Mutating a minibinder against an IS200-like transposase protein

The target is a transposase IS200-like domain-containing protein from a Bacteroidota bacterium: MSIRTTHNEVNTSYFVTFTCYKWHSLISEADAYSAFYRWFDYLKTIDVKVSGYVIMPNHFHGLFHIPIDCSKNLNQIIANGKRFIAYAIIANLEKLEKEEILQELFTSTSNREKNKGQKHKVFKDSFDAIEILSTDMLNVKLDYIHRNPCQGRWHLADDYTLYAHSSAAFYEKETENKWITDYREIYC

The starting design is a 92-residue minibinder: HESDDDDLSEEEREFLRRIRRLASASSGASPRVRNIISYFADDAGSGSPEDNADFREMLQALLRAAIANGDQEEQQEVLAVRALFNEALANQ

This is the structural model for those sequences.
Amino acid sequence: MSIRTTHNEVNTSYFVTFTCYKWHSLISEADAYSAFYRWFDYLKTIDVKVSGYVIMPNHFHGLFHIPIDCSKNLNQIIANGKRFIAYAIIANLEKLEKEEILQELFTSTSNREKNKGQKHKVFKDSFDAIEILSTDMLNVKLDYIHRNPCQGRWHLADDYTLYAHSSAAFYEKETENKWITDYREIYC
Amino acid sequence: HESDDDDLSEEEREFLRRIRRLASASSGASPRVRNIISYFADDAGSGSPEDNADFREMLQALLRAAIANGDQEEQQEVLAVRALFNEALANQ
């Protein structure tokens, strides 16, 4: 007998956060938003569902559903995503000739990381992940995600549904978004 | 000792407060969640042959998709990332 109901509904969905090194707005400075959408394109090829996201100038929040038979675990998925985006940020900063930022990232990299050939530190070494245990919890996280661009010091749009780099318009304005799987299609 | 907190920016302190609130809200979180959090302290710097092969597989898939789509900007993005990845491997 399978435990697929537990697998499909609760134990494989995660709320994930990772943040740029020293909270620098590296994503906006490098104009690296496309790298996140490339990462999402890859996730589709391995059946990882993106149910919600926001890409802030200096950090990311996402809601992921990982099928139990996925060949990758959450650690691999996030590590690969952060690695791809970090390299994309560095490549873009080089193209934009942002030497001062690049030098700051190089001098902040630990000696151990430099010995591994990692010259630039873009993200903090860790990310935070919280397993989504109910649809109520998911809705709380979605609301938190979507309001981020208009909370605290952020005033990235007049209305959070107008911020381009989030899932808010998909859920609240029925705007098409090819990277999102509606969570209601997963958790019904 | 514990003086590193005095050197933190206000943004870094706010991030740490947010993480503590989320950890509090997740009290009783499964051992799997706690293991994932502690494991990712080393995720970006691991560089193990298995991690590198996995990342290379991702880059190959993305490049094939970009070529199939005929999208020059996607191709250039993936190629730029691959160049830096190969440079990082050569400097090990």

The site centres on a helical face of the target, where Tyr42, Phe84 and Tyr87 offer aromatic surfaces alongside positively charged Arg38, Lys72 and Arg83. The binder meets it mainly through its second and third helices. All structures and binding outcomes here are computed, not measured. Each trial mutates the best design so far, initially the starting design, and is compared with it.

Trial 1. Assessed with p.Ser26Val and p.Asn52Asp, the binder is predicted to perform like the starting design, which stays. In its second helix, Asp52 replaces a hydrogen bond to target Arg83 with a salt bridge, and the pose shifts. Binder position 26 has no stable contact either way. Pairing opposite charges does not guarantee a gain.

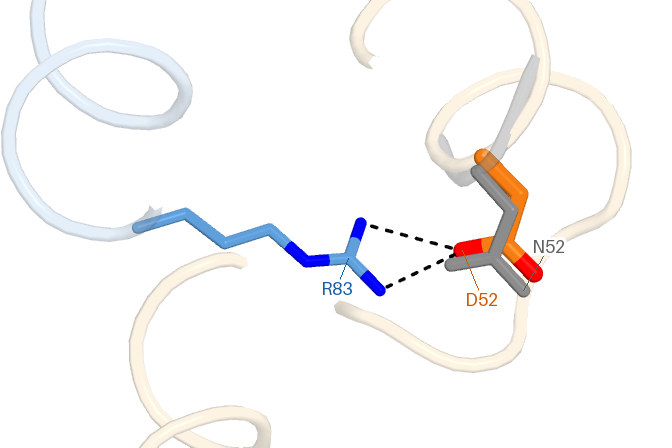
Binder p.Asn52Asp beside target Arg83, with the old side chain gray, the new one orange and the target residue blue. Only one of the repeated predictions is pictured each time, with dashes for its possible hydrogen bonds; a bond that most other predictions lack is treated as absent in the text.

Trial 2. Introducing p.Leu62Lys and p.Val81Leu produces far looser predicted binding, and both are dropped. Binder Leu62 originally rests against target Tyr42 and Phe84, and binder Val81 against target Phe84, Tyr87 and Ala88. The variant cannot be placed reliably. Burying a charge among aromatic rings is a plausible cause, though the larger leucine could contribute.

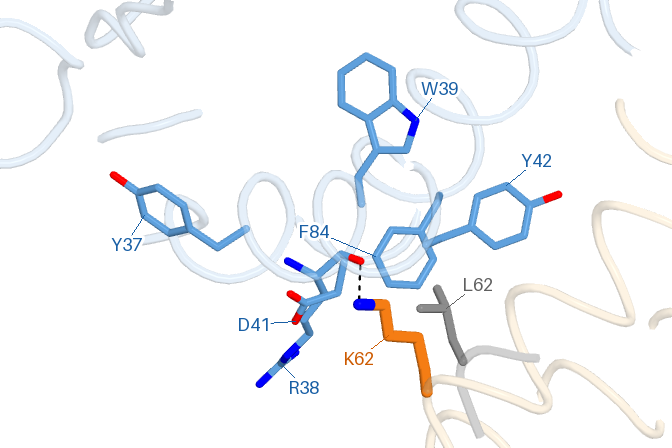
Binder p.Leu62Lys with target residues including Arg38, Tyr42 and Phe84.

Trial 3. Carrying p.Asn52His and p.Glu77Phe, the binder is expected to be much weaker, and neither is kept. Binder Glu77, in the third helix, normally hydrogen-bonds to target Ser34 and the Ala35 backbone and pairs with target Arg38. These links disappear, as does binder Asn52's bond to target Arg83. The binder adopts a different pose, suggesting that polar contacts help orient it.

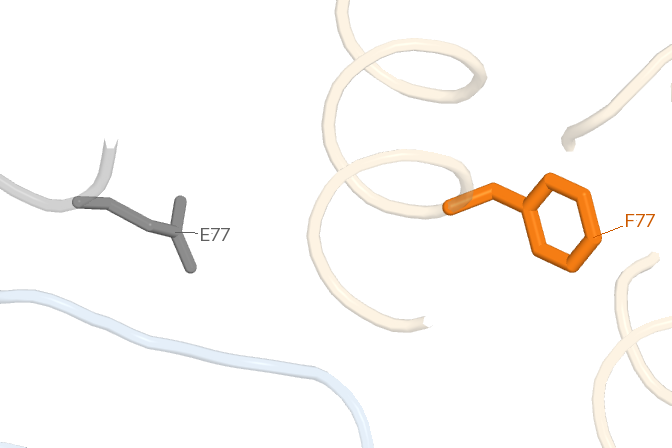
Binder p.Glu77Phe, with the old binder laid onto the new pose and no target residue near enough to draw.

Trial 4. With p.Phe55Tyr and p.Leu59Met, predicted affinity falls, so both are discarded. Binder Tyr55 still lies against target Asn80, Arg83, Phe84 and Tyr87, and binder Met59 against target Phe84. However, the pose shifts, separating binder Met58 from target Trp39 and breaking binder Glu74's salt bridge with target Arg38. Even conservative changes may disturb a closely fitted helix.

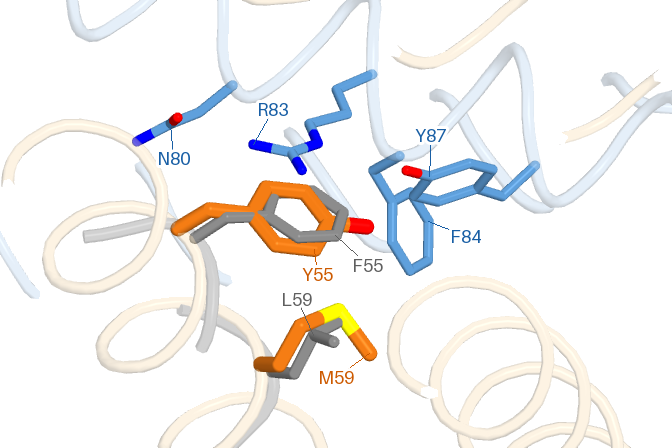
Binder p.Phe55Tyr and p.Leu59Met with target Asn80, Arg83, Phe84 and Tyr87.

Trial 5. For p.Glu77Phe with p.Val81Ile, the computed verdict is an impaired binder, which is set aside. Binder Phe77 now leans on target Arg38, Phe84 and Ala88, while binder Ile81 retains only target Tyr87. In the shifted pose, binder Phe55 and Leu84 both lose that tyrosine. The new packing apparently cannot repay the lost polar and hydrophobic contacts.

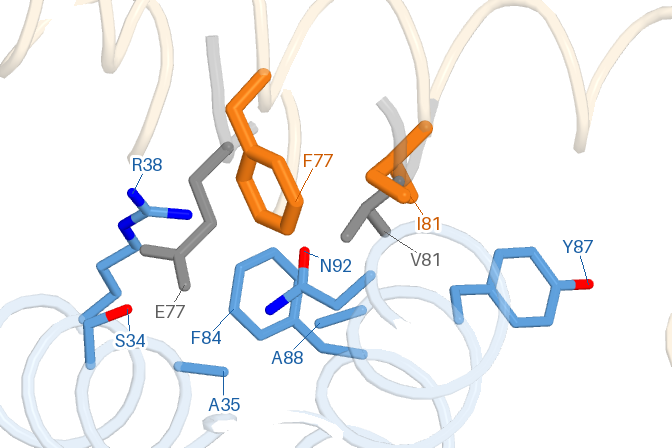
Binder p.Glu77Phe and p.Val81Ile with target residues including Ser34, Arg38, Phe84 and Tyr87.

Trial 6. Modelling p.Arg18Lys and p.Gly45Trp suggests much poorer binding, and neither goes forward. Binder position 18 has no lasting contact in either model. In a binder loop, Trp45 gains a contact with target Arg83 as the pose shifts. The contacts alone do not explain the loss; the loop may need glycine's flexibility or small size.

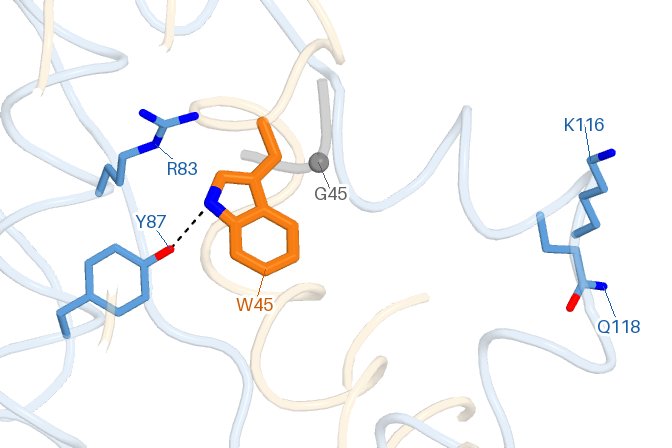
Binder p.Gly45Trp with target Arg83, Tyr87, Lys116 and Gln118.

Trial 7. Assessed with p.Leu62Phe and p.Gln92Phe, the binder is predicted to underperform badly, so the starting design remains. No dependable pose emerges. The binder's terminal Gln92 has no stable contact beforehand, so suspicion falls on its position 62, where a rigid ring may crowd target Tyr42 and Phe84. Neither mutation is tested alone.

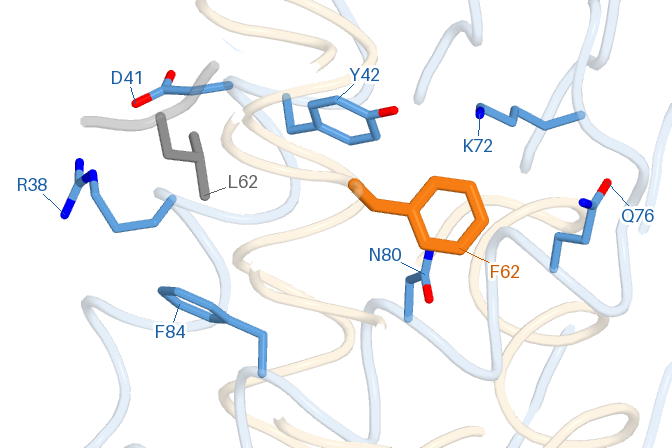
Binder p.Leu62Phe, laid onto the earlier design's pose, near target Arg38, Tyr42, Asn80 and Phe84.

Trial 8. Introducing p.Glu11Asp and p.Glu74Ala produces tighter predicted binding, making this the best design so far. In the binder's first helix, position 11 goes from grazing target Lys22 to resting against target Arg153. Binder Ala74 still touches target Arg38, giving up the salt bridge but removing a negative charge near target Asp41. The pose shifts, bringing binder Leu62 and Val78 against target Arg38, and binder Leu8 against target Trp23. Reduced repulsion and added packing may both help.

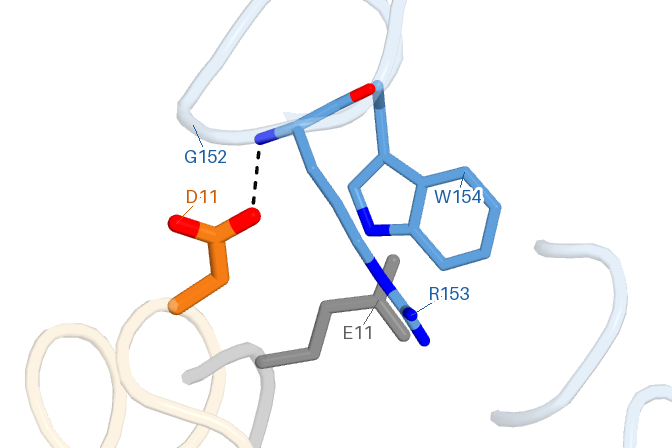
Binder p.Glu11Asp, with the old binder laid onto the new pose, beside target Gly152, Arg153 and Trp154.

Trial 9. Carrying p.Glu77Asn and p.Glu87Trp, the binder is expected to be far weaker than the best design so far, and both are rejected. In a different pose, binder Asn77 merely brushes target Ser34, and binder Trp87 has no replacement for the salt bridge to target Lys119. A shorter, neutral amide seems unable to sustain binder Glu77's network, though either loss could matter.

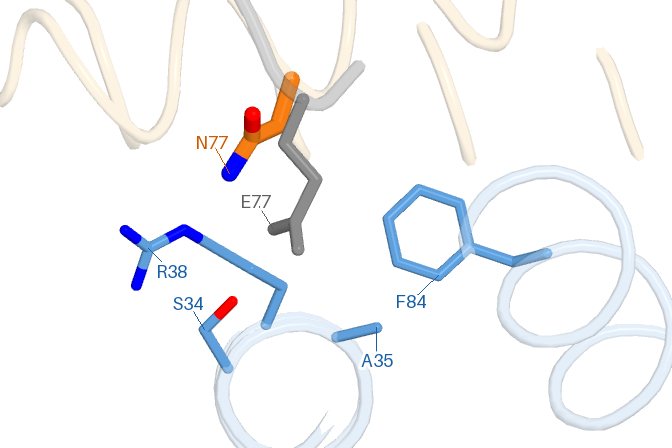
Binder p.Glu77Asn with target Ser34, Ala35, Arg38 and Phe84.

Trial 10. With p.Phe40Glu and p.Leu84Val, predicted affinity rises, and both join the best design so far. On the binder's strand, Phe40 lies against target Arg112 and Asp125; its replacement forms a salt bridge with that arginine, plausibly a better match for a charged surface. Binder Val84 keeps leucine's contacts with target Tyr87, Ile90 and Ala91. The credit belongs to the pair.

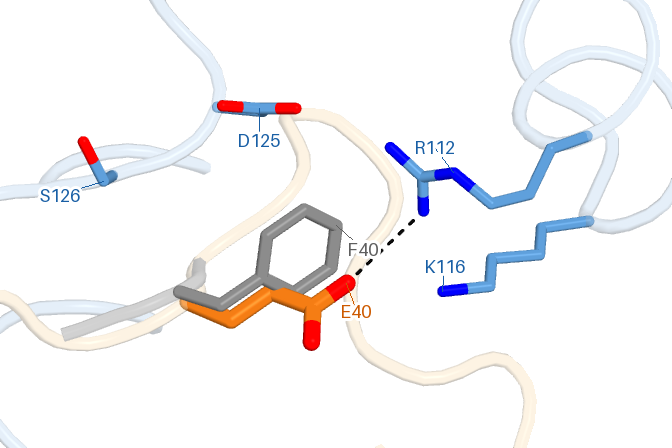
Binder p.Phe40Glu with target Arg112, Lys116, Asp125 and Ser126.

Trial 11. For p.Val33Phe with p.Met58Gln, the computed verdict is an equivalent binder, and neither is adopted. Binder Gln58 keeps target Tyr42 but loses methionine's contacts with target Asn80 and Phe84. Binder loop position 33 has no consistent partner before or after. The contacts do not show why the reduced packing is tolerated.

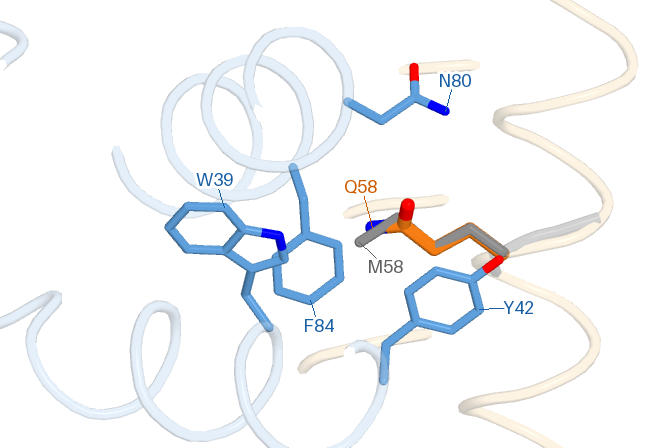
Binder p.Met58Gln with target Trp39, Tyr42, Asn80 and Phe84.

Trial 12. Modelling p.Ala65Ile and p.Asn69Gln suggests essentially unchanged binding, so the best design so far stands. In the binder's second helix, Ile65 newly reaches target Thr45, while position 69 remains unengaged. Binder Val78 loses touch with target Arg38, so the gain and loss may cancel.

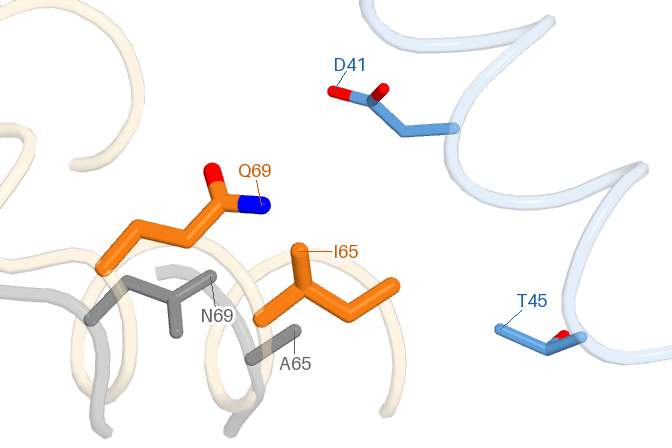
Binder p.Ala65Ile and p.Asn69Gln with target Asp41 and Thr45.

Trial 13. Assessed with p.Leu22Val and p.Phe55Ser, the binder is predicted to underperform, and both are dropped. Binder Val22 loses packing against target Tyr144 and a backbone hydrogen bond to target Lys141. Binder Ser55 hydrogen-bonds to target Asn80 and Arg83 but no longer covers target Phe84 and Tyr87. These polar links, even with a new salt bridge from binder Asp51 to target Arg83, seem not to replace the hydrophobic packing.

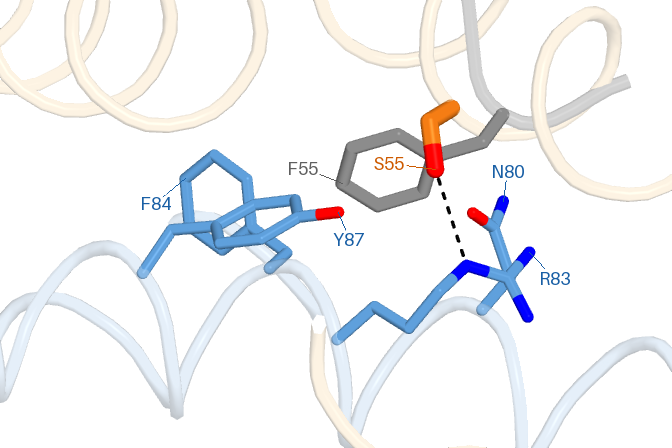
Binder p.Phe55Ser with target Asn80, Arg83, Phe84 and Tyr87.

Trial 14. Introducing p.Asn35Lys and p.Leu62Met produces equivalent predicted binding, and neither is retained. Binder position 35 only skims target Ala129 and Ile130 either way. Binder Met62 loses target Arg38 but keeps target Tyr42 and Phe84. Being both uncharged and flexible, methionine may fit where lysine and phenylalanine do not.

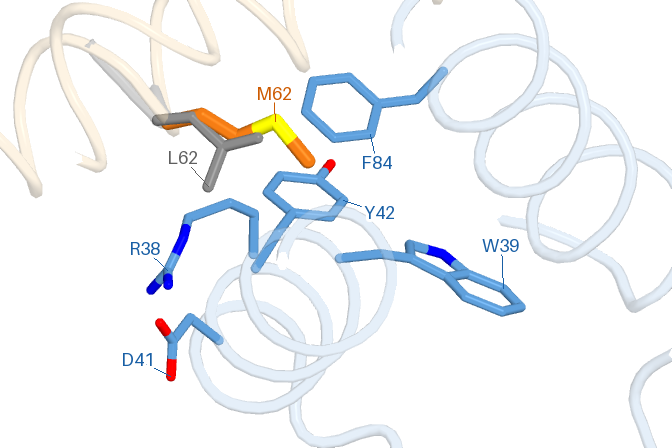
Binder p.Leu62Met with target residues including Arg38, Tyr42 and Phe84.

Trial 15. Carrying p.Ala29Thr and p.Asn69Gln, the binder is expected to be about as strong as the best design so far, which stays. Neither binder position, one in a loop and one in the second helix, engages the target consistently before or after, which probably explains the result.

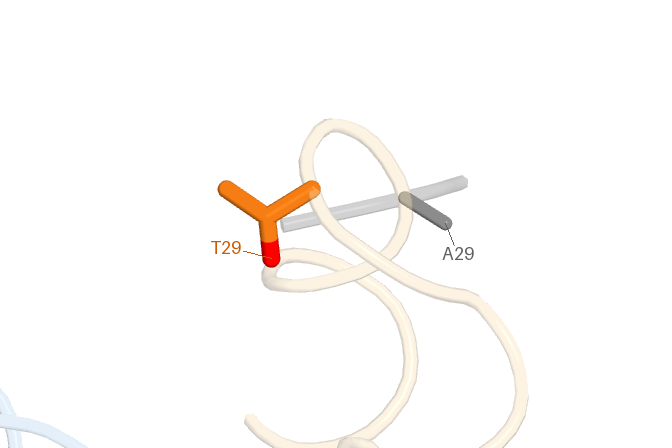
Binder p.Ala29Thr, with the old binder laid onto the new pose and no target residue near enough to draw.

Trial 16. With p.Asp11Asn and p.Ala61Asp, predicted affinity holds steady, and neither goes forward. Binder Asn11 loses the salt bridge that aspartate now makes with target Arg153. Binder Asp61 only grazes target Tyr42, where alanine rests against it. Neither contact appears essential.

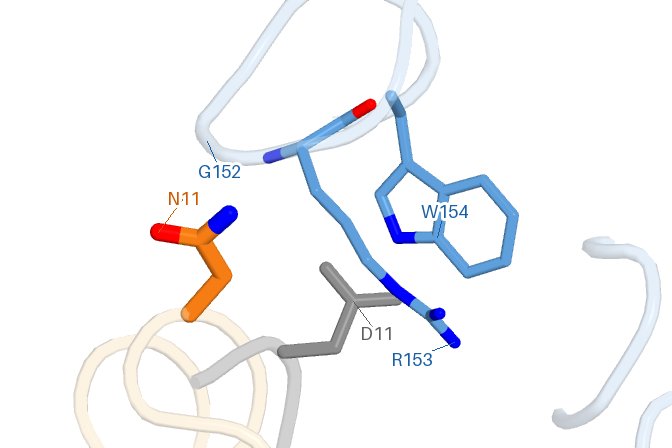
Binder p.Asp11Asn with target Gly152, Arg153 and Trp154.

Trial 17. For p.Leu8Phe with p.Asp54Phe, the computed verdict is a comparable binder, and neither is kept. Binder position 54 trades a salt bridge to target Lys72 and a hydrogen bond to target Asn80 for packing against both, plus target Tyr42 and Gln76. The exchange seems roughly even. Binder position 8 touches target Trp23 only lightly in both models.

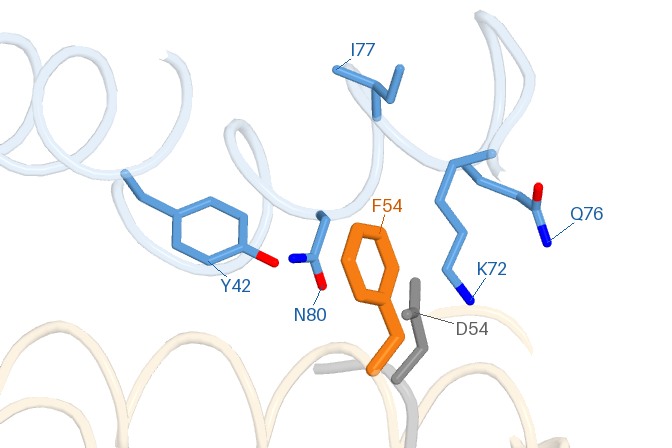
Binder p.Asp54Phe with target Tyr42, Lys72, Gln76, Ile77 and Asn80.

Trial 18. Modelling p.Phe15Ala and p.Val81Trp suggests much poorer binding, and both are discarded. Binder Ala15 loses the ring's contacts with target Thr17, Trp23 and His61. Binder Trp81 leaves target Tyr87 and extends to target Ala35 and Arg38, while binder Glu77 loses target Ser34. A gap at one site and crowding at the other could both contribute.

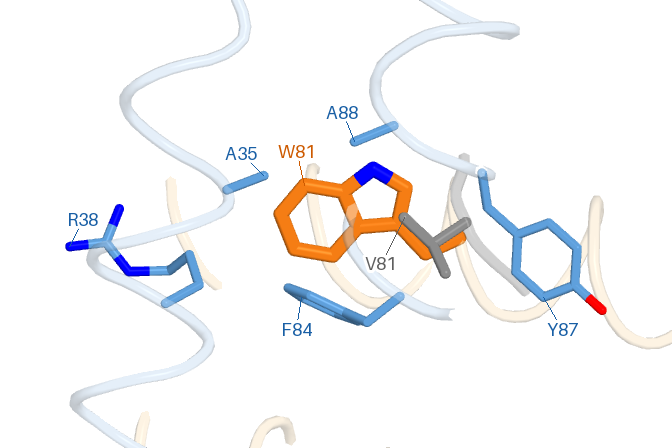
Binder p.Val81Trp with target Ala35, Arg38, Phe84, Tyr87 and Ala88.

The overall best design comes from trial 10. It carries p.Glu11Asp, p.Phe40Glu, p.Glu74Ala and p.Leu84Val, and is predicted to bind far better than the starting design.

Its sequence is: HESDDDDLSEDEREFLRRIRRLASASSGASPRVRNIISYEADDAGSGSPEDNADFREMLQALLRAAIANGDQEAQQEVLAVRAVFNEALANQ

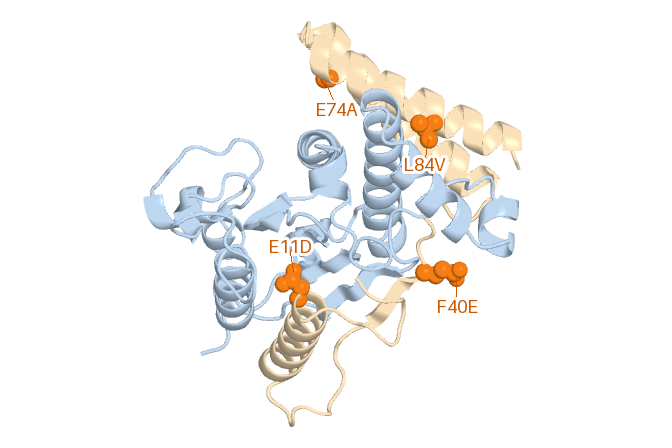
The final complex, with the target pale blue, the binder pale orange and side chains that differ from the start as orange spheres.

The predictions favor a closely fitted hydrophobic face over target Tyr42, Phe84 and Tyr87. On the binder, that means phenylalanine at 55, leucine or methionine at 62, and compact valine at 81, with valine also suiting 84. In the final model, binder Phe15 and Leu22 extend the packing to target Trp23 and Tyr144, while binder Ile37, Tyr39 and Ala41 pair backbone to backbone with target Ala129, Phe127 and Asp125.

Around this core, the predictions favor selective placement of charge: binder Glu77 facing target Ser34, Ala35 and Arg38, binder Glu40 facing target Arg112, and small, neutral binder Ala74 in place of an acid near target Asp41. Binder positions 11, 54, 58 and 61 appear more permissive.

The predictions argue against lysine or an aromatic ring at binder position 62, extra bulk at 45 or 81, replacing Glu77, and shrinking the hydrophobic side chains at 15, 22 and 55. Because every trial changes two residues, each of these single-position preferences remains an inference.